Interviewer: The target is a bacterial MarR family EPS-associated transcriptional regulator: MIEYKIIKEIERNGAHTQRSLAETLNVSLGRINYIMAGFIKIGAIQAKKVRDHHDKIRWRYYLTTKGIAEKMRLAQEYFALLSSEYDEVKRDLQVLENLNK

The starting minibinder is: MIELSIRLTPENFIKLAKELGDEVLVSLRFDDDGSYAELFIAADSEEDFEEYRKIAEKYAGVSIEIVENQ

Here is the predicted structure of the unmutated complex.
């Protein structure tokens, strides 16, 4: 679930550009732009100017406290998806096991 | 921008987050078993930093680390 992966990657590395985020996650830049705009609109992410080690001003993304809540909501949705896929595979393995008896 | 970090339980994070409000810049990383998390809080000014520090001290265990970032 790409929304969860985006917000988690921003938490891991706030120095991403939207282009570098698209490359890292192997997703179109247009889809990254759309989802990031949504996160900014709801206040889950903010972009801030920060000084780096060379006294240069750079942009960095930060999660807000609301952004942590949004990440957890997305994690619950993704866990439900992964659990469904796990159950499908588990059923196939049980059929195979029964055939070998 | 000035960052502080604390180590706290998920229960204490929920209480802390309610007191901080929705717009405070944070990063949260749980340890492997989920018993504790490391919370990073970023402040734009010394005034905000002192406010967040006072709130964080209520919920921090034994130490608060102060990391100044640019």
């Amino acid at each position: 679930m790409i929304e969860y992966k985006i917000i988690k990657e921003i938490e891991r590395n706030g120095a991403h550009t939207q282009r570098s985020l698209a490359e890292t996650l192997n997703v179109s830049l247009g889809r990254i732009n759309y989802i990031m705009a949504g996160f900014i609109k709801i206040g889950a992410i903010q972009a801030k100017k920060v000084r780096d080690h060379h006294d240069k001003i750079r942009w960095r993304y930060y999660l807000t406290t609301k952004g942590i809540a949004e990440k957890m909501r997305l994690a619950q949705e993704y866990f439900a998806l992964l659990s469904s896929e796990y159950d499908e595979v588990k059923r196939d393995l049980q059929v195979l096991e029964n055939l070998n008896k | 921008m000035i960052e502080l970090s604390i180590r706290l339980t998920p229960e204490n994070f929920i209480k802390l987050a309610k007191e901080l409000g929705d717009e405070v810049l944070v990063s949260l990383r749980f340890d492997d078993d989920g018993s504790y998390a490391e919370l990073f809080i970023a402040a734009d000014s010394e005034e905000d930093f002192e406010e967040y520090r006072k709130i964080a001290e209520k919920y921090a265990g034994v130490s608060i680390e102060i990391v100044e970032n640019q």

Designer: All structures and binding effects here are computed rather than measured.

Interviewer: Would the binder mutations L25->A/S27->T help or hurt the interaction?

Designer: Help, by prediction, so both carry forward. On strand 2, the smaller A25 still rests against target K48 and Y62 but leaves Q46, which gains a hydrogen bond from binder E23's backbone. T27 grazes target Y62 instead of E11. Neither mutation can be credited alone.

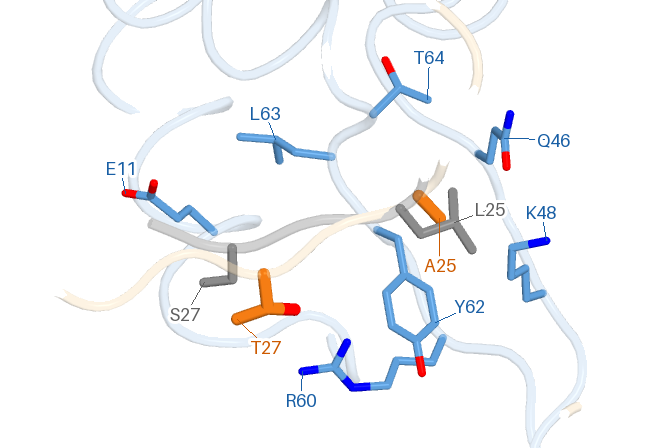
L25->A/S27->T near target Q46, K48 and Y62, with old side chains gray, new ones orange and target residues blue. Dashes in these pictures mark polar contacts in a single prediction; the text goes by what most predictions agree on, which may be fewer bonds.

Interviewer: Is binding preserved, improved or reduced following I14->L/D22->G?

Designer: Preserved, in the model, and the running best stays. Helix position 14 makes no lasting contact either way. Loop residue G22 loses packing against target K66 but retains the backbone hydrogen bonds, which need no side chain.

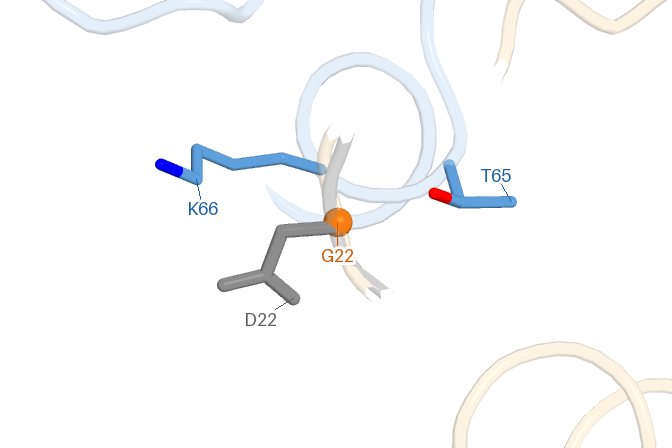
D22->G beside target T65 and K66.

Interviewer: Before I order D22->E/E23->N/D44->Y, does it hurt binding?

Designer: Yes, predicted binding suffers badly. Tyrosine cannot reproduce binder D44's salt bridge to target K48, and the other mutations alter the loop that bonds to target Q46, T65 and K66. Either could matter, but the variant cannot be placed reliably.

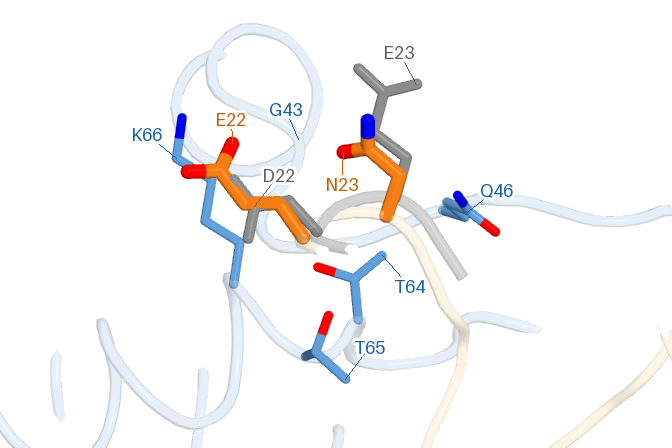
D22->E/E23->N near target Q46, T65 and K66.

Interviewer: Does E3->A/F13->S/E23->K disrupt association?

Designer: Yes, it is predicted to do so severely, leaving no dependable bound arrangement. Small, polar serine may lose the hydrophobic contact between binder helix residue F13 and target I68, although two charges change as well.

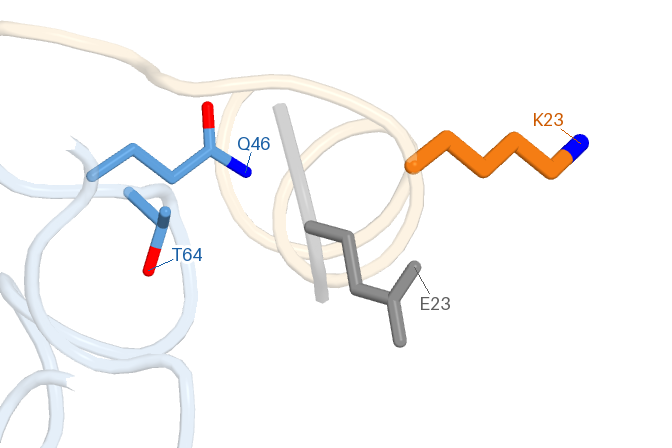
E23->K laid onto the earlier design's pose, near target Q46 and T64.

Interviewer: How would binding shift with E23->N/V26->F?

Designer: It is predicted to strengthen, making this the running best. On strand 2, F26 keeps valine's backbone bond to target L63 and its packing on T65 and I68, while also covering L63 and T64. Binder N23 adds a backbone hydrogen bond to target T65. The larger ring plausibly fills this surface better, though its contribution isn't isolated.

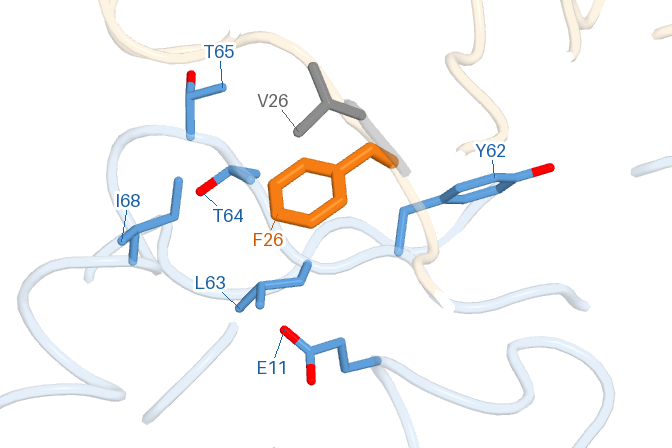
V26->F beside target L63, T64, T65 and I68.

Interviewer: Tell me whether A17->I/F26->L/Q70->N binds better or worse than the running best.

Designer: Worse, as modelled. Helix residue I17 settles against target T65, but L26 loses packing on target L63. At the binder's end, the shorter N70 gives up a hydrogen bond to target R51 and contact with I57. Reduced reach at either position could be responsible.

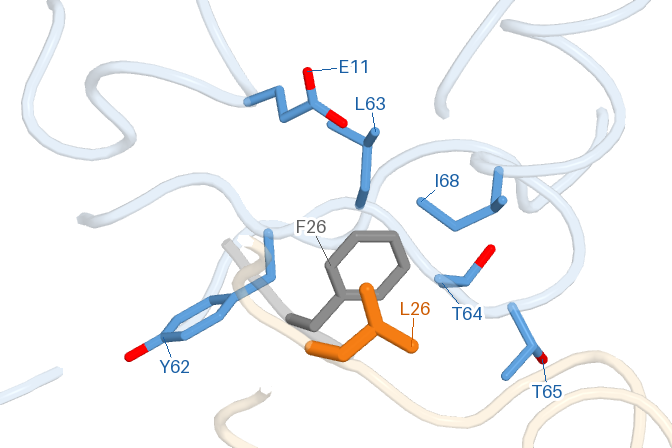
F26->L beside target L63, T64, T65 and I68.

Interviewer: Would F13->L/D44->E/N69->F help or hurt?

Designer: Hurt greatly, by prediction. Binder F13 lies against target I68, D44 pairs with target K48, and N69 only brushes target K49. The mutations keep 13 hydrophobic and 44 acidic, and without a trustworthy complex the loss is unexplained.

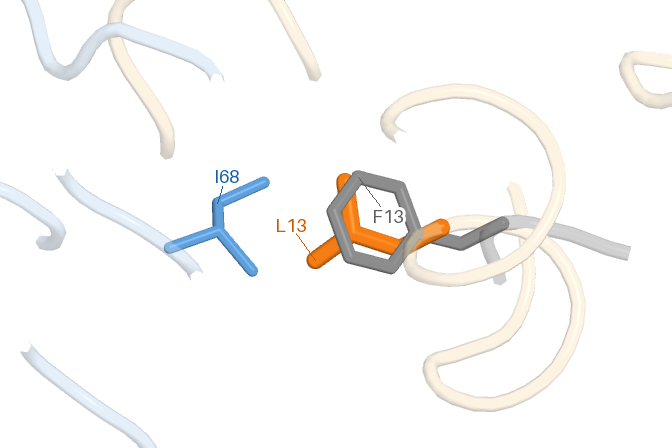
F13->L beside target I68.

Interviewer: Is binding preserved, improved or reduced following D44->F/E68->P?

Designer: Reduced, in the model. Loop residue F44 trades the salt bridge with target K48 for packing on K48 and Y62. P68, which lacks an amide hydrogen, loses a backbone bond to target R51. The new packing apparently cannot repay these polar losses.

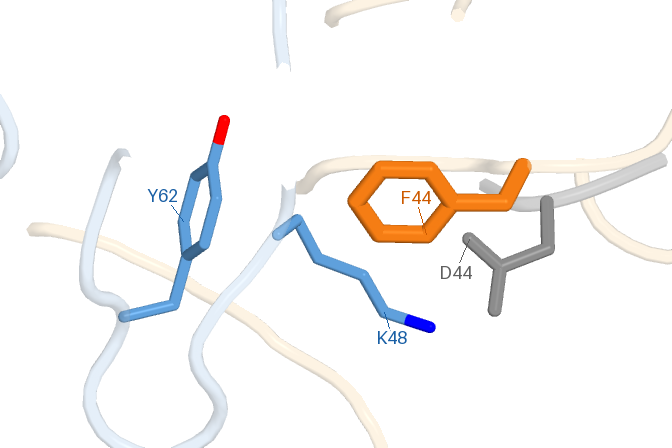
D44->F beside target K48 and Y62.

Interviewer: Before I order E3->V/L28->Y/E65->H, does it hurt binding?

Designer: Yes, predicted binding falls sharply. Y28 adds hydrogen bonds to target E11 and K71, but on strand 1, V3 loses glutamate's salt bridge to target R60 and hydrogen bond to Y62. Binder position 65 has no steady contact. Losing the acid may outweigh the gains, or tyrosine may itself fit poorly.

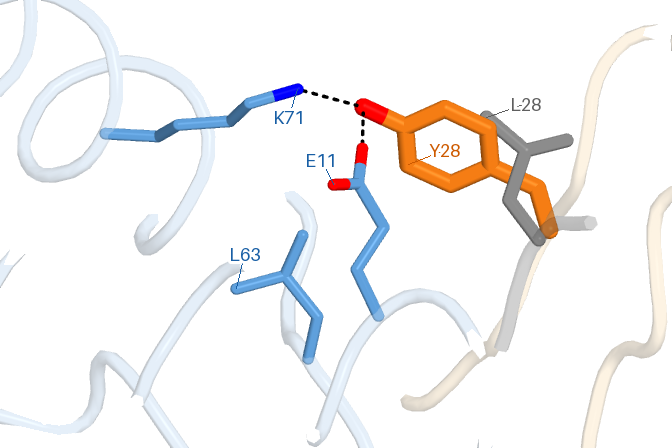
L28->Y near target E11, L63 and K71.

Interviewer: Does D22->G/S35->T disrupt association?

Designer: Yes, modelled association is heavily disrupted, with no reliable placement. The contacts don't explain it: binder D22 bonds to target T65 and K66 through its backbone, and loop residue S35 has no stable target partner.

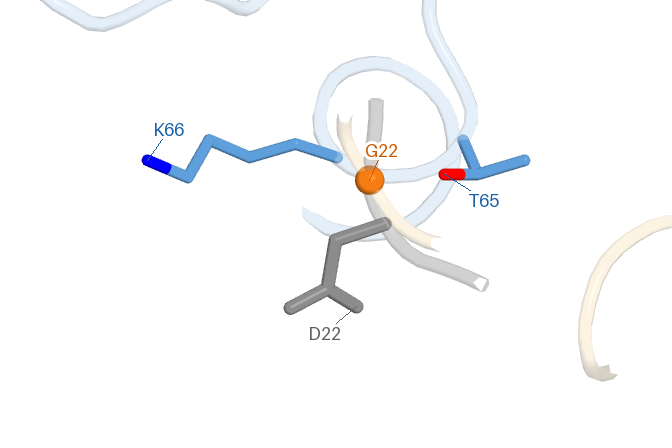
D22->G beside target T65 and K66.

Interviewer: How would binding shift with M1->L/E65->M/V67->H?

Designer: It is expected to stay about level, and the running best stands. L1 keeps contact with target K48 but drops V50 and Y62. H67 also leaves target V50, and binder position 65 remains uninvolved. This packing near the binder's ends seems dispensable.

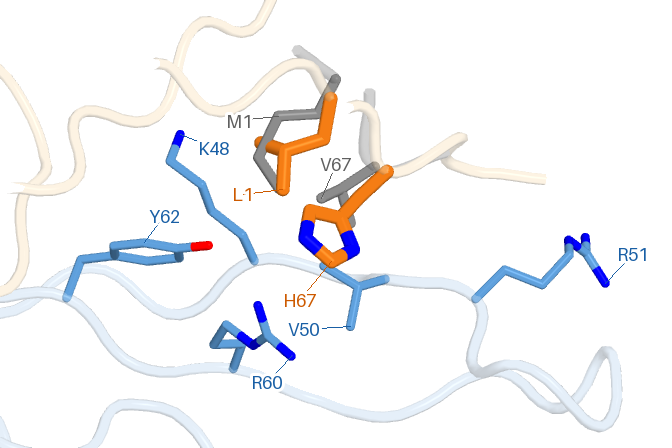
M1->L/V67->H near target K48, V50, R60 and Y62.

Interviewer: Tell me whether E3->R/L28->Y/A42->S leaves binding better or worse.

Designer: Far worse, by prediction, and the bound geometry is uncertain. R3 puts a positive charge where glutamate pairs with target R60, suggesting repulsion. However, Y28 also adds bulk by target E11, and S42 adds polarity where strand 3 meets target K48 and Y62.

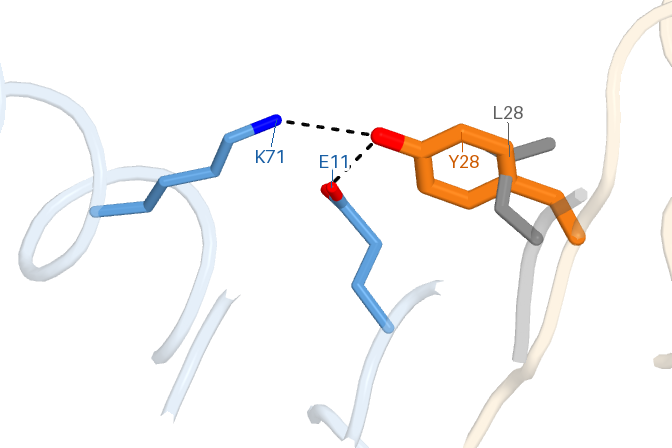
L28->Y near target E11 and K71.

Interviewer: Would F26->Y/L28->A help or hurt?

Designer: Help, in the model, and both carry forward. Y26 keeps a ring against target L63, T64 and I68, leaves T65, and gains packing and a hydrogen bond with E11, a natural partner for its hydroxyl. A28 loses packing on target E11 but keeps the backbone bond, perhaps making room for the tyrosine. Binder R29 also gains contact with target R12.

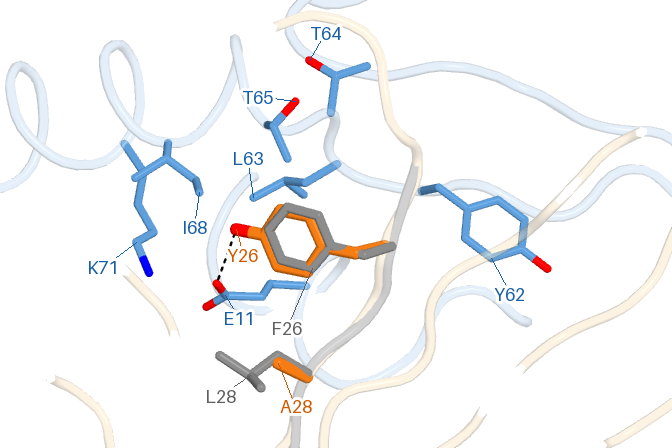
F26->Y/L28->A near target E11, L63, T64 and I68.

Interviewer: Is binding preserved, improved or reduced following D22->G/N23->D/D33->T?

Designer: Reduced, by prediction, though the contacts don't show why. The loop's backbone bonds to target Q46, T65 and K66 persist, and binder position 33 makes no steady contact. Extra flexibility or the relocated charge might contribute.

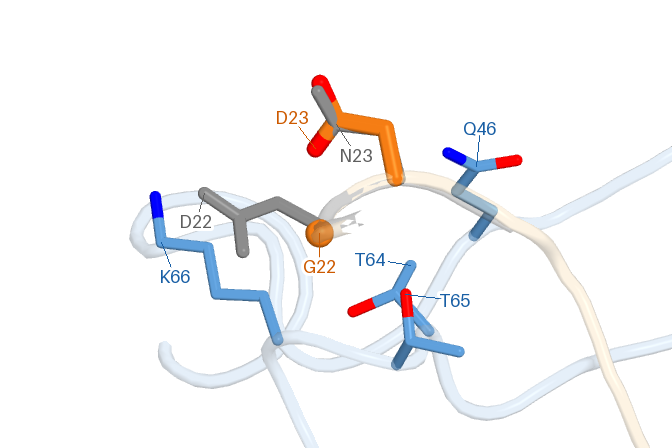
D22->G/N23->D near target Q46, T65 and K66.

Interviewer: Before I order I6->M/G21->P/I66->V, does it hurt binding?

Designer: No, it is predicted to help, and becomes the running best. P21 keeps glycine's backbone bond to target T65, and binder D22 regains packing on target K66. Proline may steady the loop, but M6 and V66, though lacking lasting target contacts, could act through the fold.

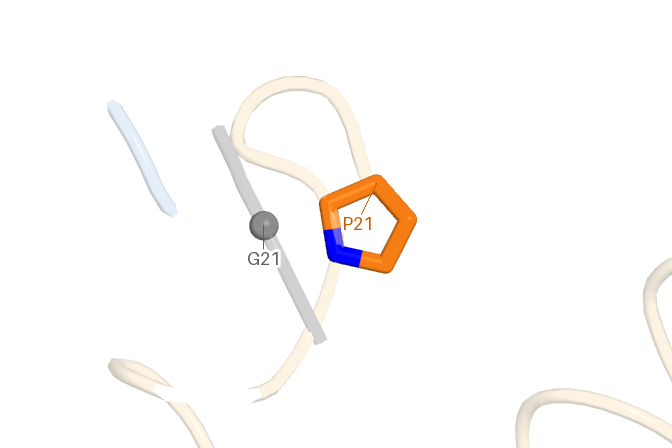
G21->P, with no target residue close enough to draw.

Interviewer: Does D22->G/Y26->H disrupt association?

Designer: Yes, predicted association drops steeply, with no dependable complex. The smaller histidine may fail to reach target E11 or cover L63 and I68, while glycine removes the side chain beside target K66. Their effects cannot be separated.

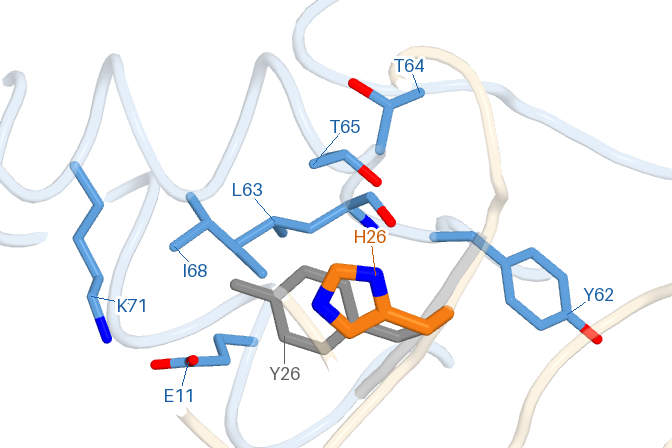
Y26->H near target E11, L63 and I68.

Interviewer: Which design is best overall?

Designer: The one carrying I6->M/G21->P/E23->N/L25->A/V26->Y/S27->T/L28->A/I66->V. It has a confidently modelled interface and is predicted to bind far better than the start: MIELSMRLTPENFIKLAKELPDNVAYTARFDDDGSYAELFIAADSEEDFEEYRKIAEKYAGVSIEVVENQ

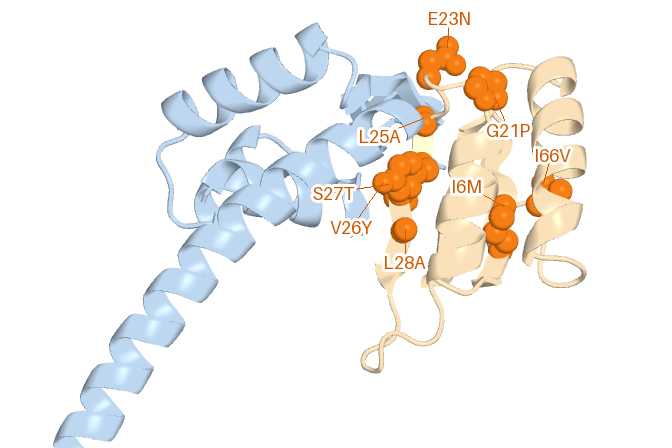
The final complex, with the target pale blue, the binder pale orange and side chains that differ from the start as orange spheres.

Interviewer: What does this target want from a binder?

Designer: The predictions favor a loop and strand, binder positions 21 to 28, whose backbone bonds to target Q46, T65, K66, L63 and E11. At 26 they favor a large aromatic over target L63, T64 and I68, ideally tyrosine reaching E11. Around it they favor small side chains, binder A25, T27 and A28, with P21 and N23 in the loop, though each arrives alongside other mutations.

They also favor keeping binder F13 against target I68, A42 against target K48 and Y62, and two acids: E3 near target R60 and Y62, and D44 paired with target K48. Variants replacing any of these fare worse, as do those with leucine or histidine at binder position 26 or tyrosine at 28. Glycine at 22 is tolerated once but otherwise accompanies losses, so aspartate looks safer. These cautions all come from combined mutations, so none proves a single residue's effect.